Side-chain replacements in a minibinder against a MarR family regulator

A lone histidine stands among the leucines and arginines of the site considered here, a largely helical surface on a MarR family transcriptional regulator from Actinomycetes. Its designed partner was an 88-residue minibinder. All structures were predicted, and every change in binding was a computer's estimate from them, not a measurement.

Target sequence: MSTHAQSQAQPQPHADPSQESATYRRYLSAVLLHGHAGAKACGLGATDLYALNVLDLGGPMTPGELGARTGLTTGPTTRLVDRLEAAGYVRRVPSPDDRRKVIVEPVGRPAELDRVLAPARRRLGELLGSYPPEQRAVLFDYFARATEAYREAAEQLRDPEE

Starting binder sequence: SEYLDKLFDKARKFDYKNSGESPALLLFFLFLEITYAAAIEYDDEDLFPKLLFKQNELLDKFDKSGGKDPQAAVDEYRKIFDKIVEEQ

In silico complex, binder last:
């Protein structure tokens, strides 16, 4: 009884941050590893996957901006975008601000990659479906808030010059 | 490479204390950028999961030690990174 009470008194706003942070990082790593394995199954390499992740995090951008963020020079960036466009993962659209500029944007969820990743989503959906509706609401509130925290953390890592 | 060196430099010089975020989480994303860049540079898809597991092990240790010296964690990841890349 007293041991349980002491544990509960301790974790409130100052719960062991190392365990919570590690749990979150392990979750993110599992998501990333699954995505990487799925991309590999679709014949995508690390460069292709990284560029898609950069686009997902940074939104539509010019090929020059994409190359800068991925460490690729102009030629390799152009070939990567060509490859992704041909496979249906991105599209080139005219910039609304300058019709001579091209913007690379992700195409929703490409069908082949979506098909490969769908089994895990179905298993996770079944897991969430086993929770009562009020508990699912709390979990989805967490996911919504975590999405914003993830976006803010990624933005803080951006070099101001970039 | 020069690009990878720049990424390690960025991580080492990052202002963890004034960011408003957990140093371990910030290190995770900074290391992740290095890990992706390495997989690209060495054209080695097996390098990504190997480095990802190692950076997570290091960050677990960083948290357990109190999370006080992110620069030391960057220096340690550089050693781990160099050893793994040399073995490839």
């Amino acid at each position: 009884m007293s041991t349980h009470a002491q544990s509960q008194a301790q974790p409130q706003p100052h719960a062991d941050p190392s365990q919570e942070s590690a749990t979150y990082r392990r979750y993110l790593s599992a998501v990333l590893l699954h995505g990487h394995a799925g991309a590999k199954a679709c014949g995508l390499g690390a460069t292709d996957l990284y560029a898609l992740n950069v686009l997902d995090l940074g939104g539509p951008m010019t090929p020059g901006e994409l190359g800068a963020r991925t460490g690729l020079t102009t030629g390799p960036t152009t070939r990567l975008v060509d490859r992704l466009e041909a496979a249906g993962y991105v599209r080139r659209v005219p910039s609304p601000d300058d019709r001579r500029k091209v913007i690379v944007e992700p195409v929703g969820r490409p069908a082949e990659l979506d098909r490969v990743l769908a089994p895990a989503r179905r298993r996770l959906g079944e897991l969430l479906g086993s929770y009562p509706p009020e508990q699912r609401a709390v979990l989805f509130d967490y996911f919504a808030r975590a999405t914003e925290a993830y976006r803010e953390a990624a933005e803080q890592l951006r070099d101001p010059e970039e | 490479s020069e690009y990878l060196d720049k990424l390690f430099d960025k991580a080492r010089k990052f202002d963890y204390k004034n960011s408003g975020e957990s140093p371990a989480l910030l290190l995770f994303f900074l290391f992740l950028e290095i890990t992706y860049a390495a997989a690209i540079e060495y054209d080695d898809e097996d390098l990504f999961p190997k480095l990802l597991f190692k950076q997570n092990e290091l960050l677990d240790k960083f948290d357990k030690s109190g999370g006080k010296d992110p620069q030391a964690a960057v220096d340690e990841y550089r050693k781990i990174f160099d050893k793994i890349v040399e073995e490839q």

At the outset, the binder's second helix laid hydrophobic side chains against the target, while its third combined packing with salt bridges. Each step applied replacements to the best design so far, called the reference, and was judged against it.

Step 1. The replacement F29N left predicted binding about the same. In the binder's second helix, phenylalanine had rested against target Y150, whereas the smaller, polar asparagine only grazed Y150 and L157. Binder D63 also lost contact with target S18. The ring seemed dispensable, but with nothing gained, F29 stayed.

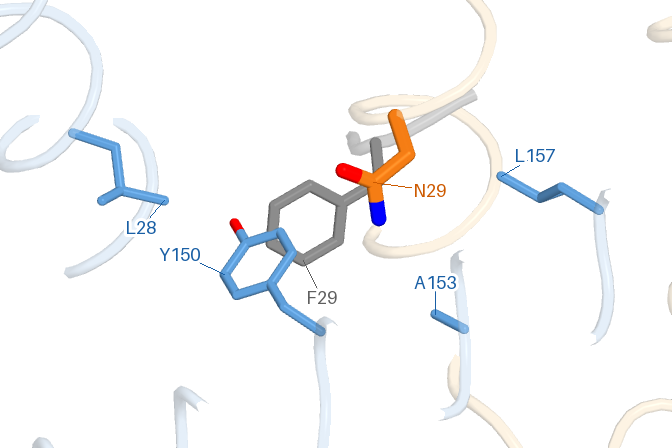
F29N near target L28, Y150, A153 and L157, with the old side chain gray, the new one orange and target residues blue. The close-ups each come from a single predicted structure, whose polar contacts are dashed; only those that persist from model to model count as bonds in the text.

Step 2. With I40L, predicted affinity hardly moved. Isoleucine in the second helix had packed against target T47 and L72. Its isomer leucine could not be placed reliably, so the contacts offered no explanation. The reference stood.

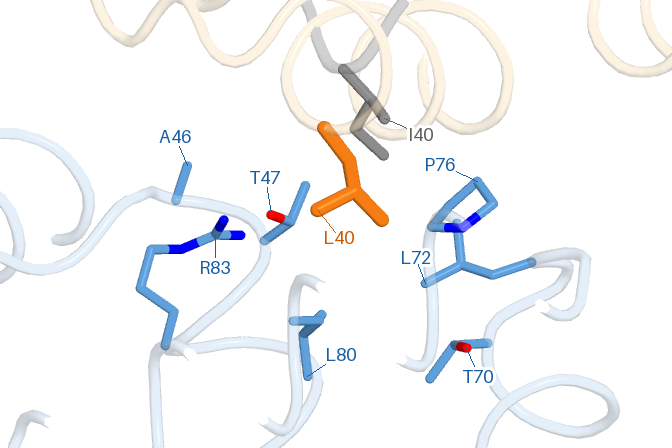
I40L with target residues including T47, L72 and P76.

Step 3. F28W and Y36Q together left predicted binding essentially unchanged. In the second helix, tryptophan kept phenylalanine's contacts with target R25 and L28 and also reached L32, while glutamine gave up tyrosine's faint contacts with target L32 and Y50. The effects may have been small or may have cancelled. Neither replacement was kept.

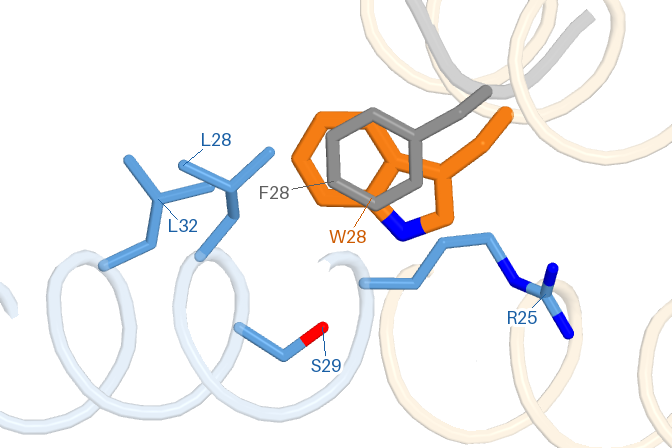
F28W beside target R25, L28, S29 and L32.

Step 4. F28Q was predicted to diminish binding and was discarded. Glutamine's position was uncertain, but a polar amide would plausibly be a poor substitute for a ring lying against target L28 and the hydrocarbon stem of target R25.

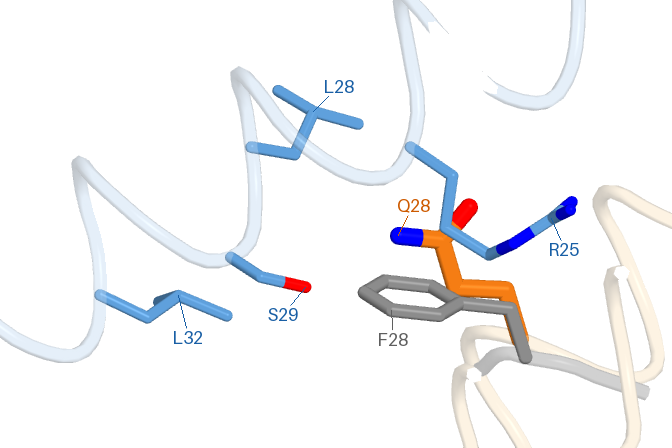
F28Q with target R25, L28, S29 and L32.

Step 5. After F14K and F28D, predicted affinity fell, and the reference stood. Binder F14, in a loop, had covered target L157, and F28 had covered target R25 and L28. Neither charged successor could be located with confidence. The loss fitted a preference for an aromatic ring at binder position 28, although F14K may have contributed.

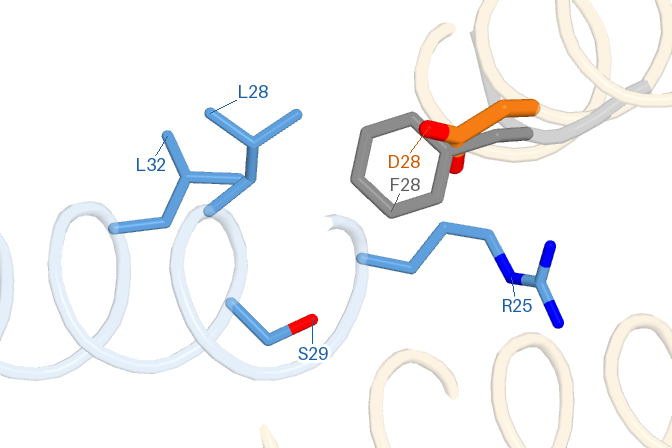
F28D near target R25, L28, S29 and L32.

Step 6. Pairing Y36Q with D60E made no appreciable difference to predicted binding, and neither was retained. Glutamine again found no stable partner. In the third helix, aspartate had formed salt bridges with target R25 and R26, but the longer glutamate bridged only to R26. Binder D63 also left target S18. These losses appeared tolerable in this combination.

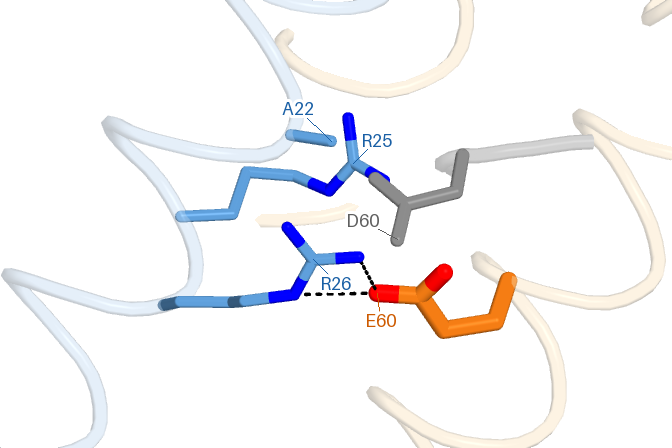
D60E beside target A22, R25 and R26.

Step 7. With Y36A and L52F, predicted binding was weaker, so both were dropped. Binder Y36 had only brushed the target, whereas L52, in the third helix, had nestled against target S29 and L33. Phenylalanine may have been too bulky there, but neither new side chain was modelled with confidence, and their effects could not be separated.

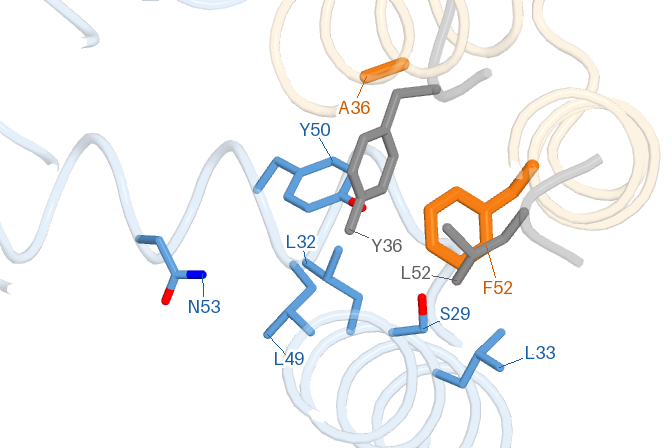
L52F and Y36A with target residues including S29, L32, L33 and Y50.

Step 8. E21M and Y36R were together predicted to boost binding, and both entered the reference. The loop glutamate had lacked a lasting contact, whereas methionine settled against target Y150 and A153. Arginine traded tyrosine's light contacts for a glancing one with target T47, and binder D63 lost its packing against target S18. Methionine's cover of a hydrophobic patch was a plausible cause, though it was not tested alone.

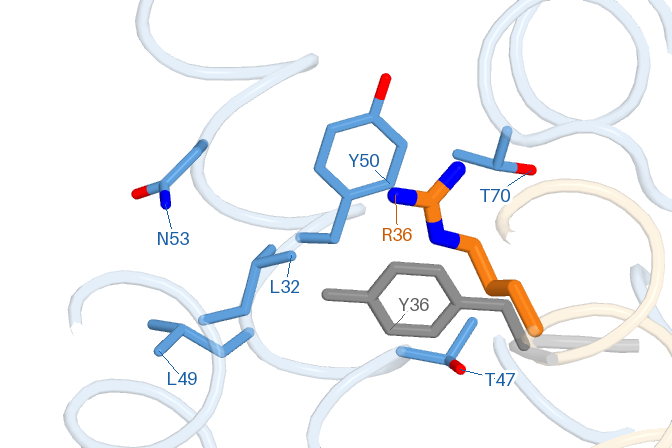
Y36R with target residues including L32, T47 and Y50.

Step 9. When E33R was combined with N56S, predicted affinity rose, and both were carried forward. In the second helix, arginine reached target G71, where glutamate had made no consistent contact. In the third, serine preserved asparagine's hydrogen bond to target S29 with a shorter side chain. Binder K10 lost its hydrogen bond to the backbone of target L157. Either replacement could have supplied the gain.

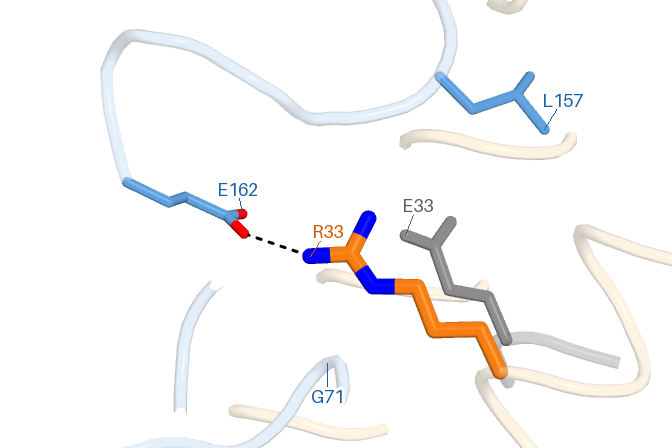
E33R near target G71, L157 and E162.

Step 10. K10R left predicted binding much as it was. Lysine in the first helix already lay against target D159 and formed a salt bridge with it. Arginine kept these contacts, adding a salt bridge to target E162 and a hydrogen bond to the backbone of target L157. Such bonds near a possibly mobile chain end may have been worth little. K10 stayed.

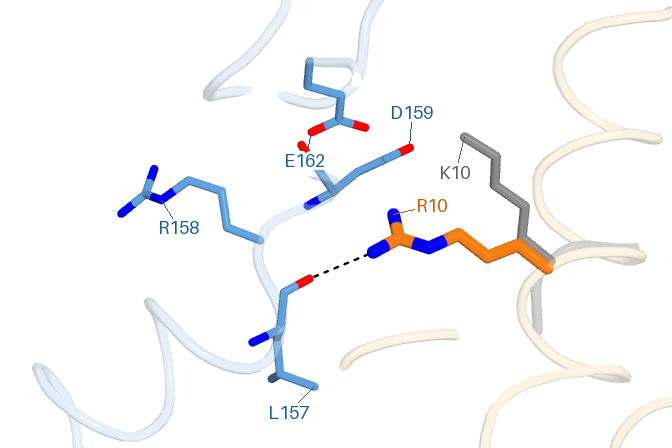
K10R beside target L157, R158, D159 and E162.

Step 11. With E45D, predicted binding was improved, giving a new reference. Both acids, in the third helix, touched target G45 and hydrogen-bonded to the backbone of target A46. However, a backbone-mediated hydrogen bond with the target's histidine, H36, gave way to a side-chain one, and binder R36 gained a backbone hydrogen bond with target T47. The shorter acid probably allowed a closer fit.

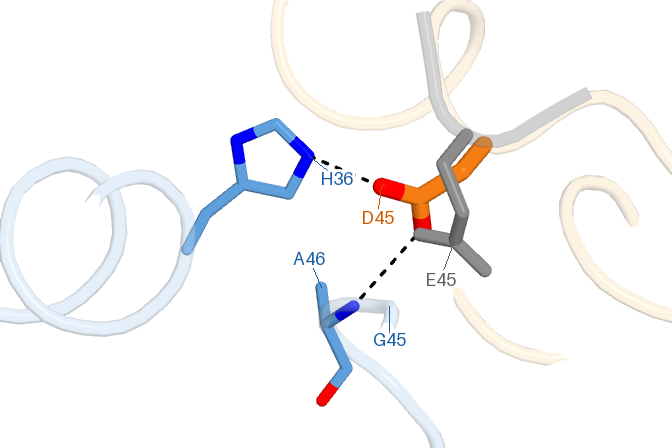
E45D beside target H36, G45 and A46.

Step 12. Following R36K and D45E, predicted affinity fell sharply, and both were discarded. Arginine had bonded with target T47 and leaned on Y50, but lysine merely skimmed target T47 and T70. Glutamate had only a backbone hydrogen bond with target H36, losing G45 and A46. Binder Y3 also lost its hydrogen bond to the backbone of target G71. Reversing step 11 probably contributed, while lysine's share remained unknown.

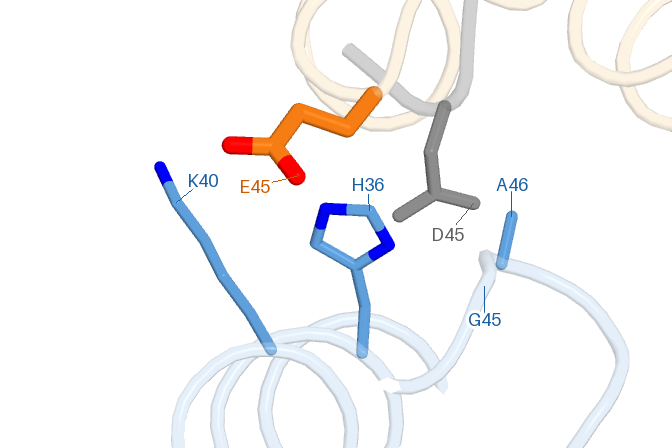
D45E with target H36, K40, G45 and A46.

Step 13. A37T with D63G was predicted to diminish binding greatly, so the reference stood. In the second helix, alanine had grazed target G71 and L72. Threonine hydrogen-bonded to the G71 backbone, while binder Y3 ceased to. In the third helix, glycine exchanged aspartate's salt bridge with target R25 for a backbone hydrogen bond with target S18. Binder S56 regained a bond to target S29, but binder K10 and F28 lost their respective holds on target D159 and L32. Both new residues favor helices less than their predecessors, which may have unsettled the interface.

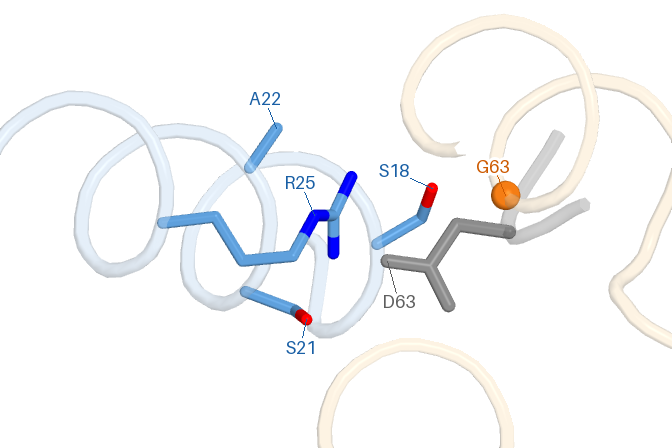
D63G near target S18, S21, A22 and R25.

Step 14. With R36W, predicted binding was far weaker, and arginine was retained. Tryptophan packed against target A46, T47 and Y50 but lacked arginine's backbone hydrogen bond with T47, while binder D45 gained a backbone bond with target H36. The rigid indole may have strained the local fit, although the contacts alone did not explain so large a loss.

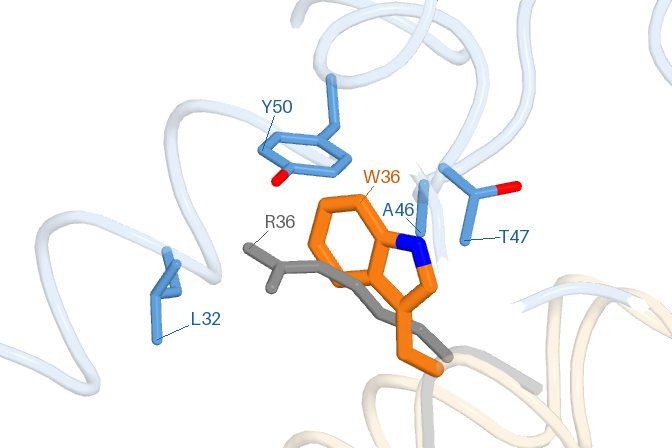
R36W beside target L32, A46, T47 and Y50.

Step 15. I40A was predicted to boost binding and joined the reference. Isoleucine had contacted target T47, L72 and P76. Alanine kept only L72 of these but gained a backbone hydrogen bond with target R79, and binder D43, in the adjoining loop, formed a salt bridge with target R83. Since leucine, equal in size to isoleucine, had brought no benefit, removing bulk may have let the binder approach these arginines.

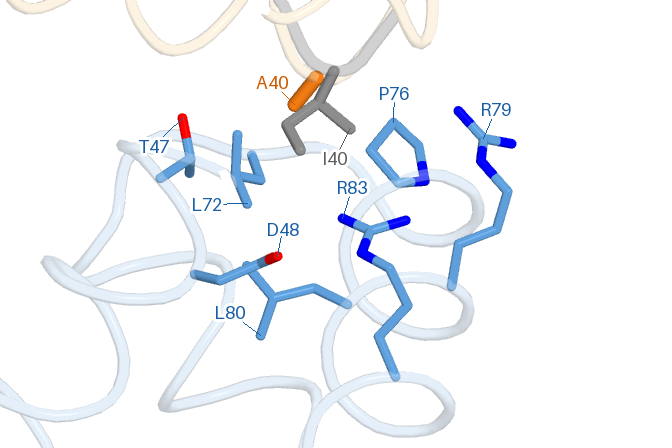
I40A with target residues including T47, L72, P76, R79 and R83.

The best design emerged from step 15 and carried E21M, E33R, Y36R, I40A, E45D and N56S. Its interface was modelled with confidence, and its predicted binding was far stronger than that of the starting design.

Final binder sequence: SEYLDKLFDKARKFDYKNSGMSPALLLFFLFLRITRAAAAEYDDDDLFPKLLFKQSELLDKFDKSGGKDPQAAVDEYRKIFDKIVEEQ

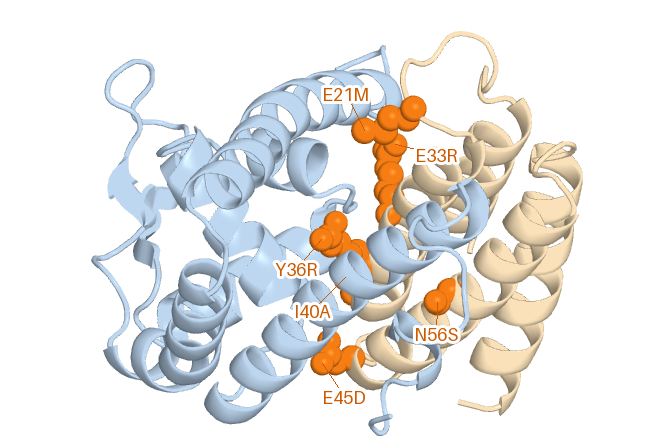
The final complex, with the target pale blue, the binder pale orange and side chains that differ from the start as orange spheres.

Against this target, the predictions favored hydrophobic packing bordered by acidic side chains. An aromatic residue at binder position 28 covered target R25, L28 and L32, while binder F48 and L52 lay along target L32, L33 and H36. Binder D43, D46, D60 and D63 paired with the target's positive charges. The clearest individual gains came from shorter side chains: aspartate at binder position 45, beside the histidine, and alanine at position 40. Binder M21 and R36 were favored as a pair, as were S56 and R33, the latter ultimately bonding to the backbone of target L157.

The predictions disfavored a polar residue at binder position 28 and tryptophan at position 36. They also warned against F14K, Y36A, L52F, R36K, A37T and D63G, though these were tested only in pairs. Added contacts alone were an unreliable guide to stronger predicted binding.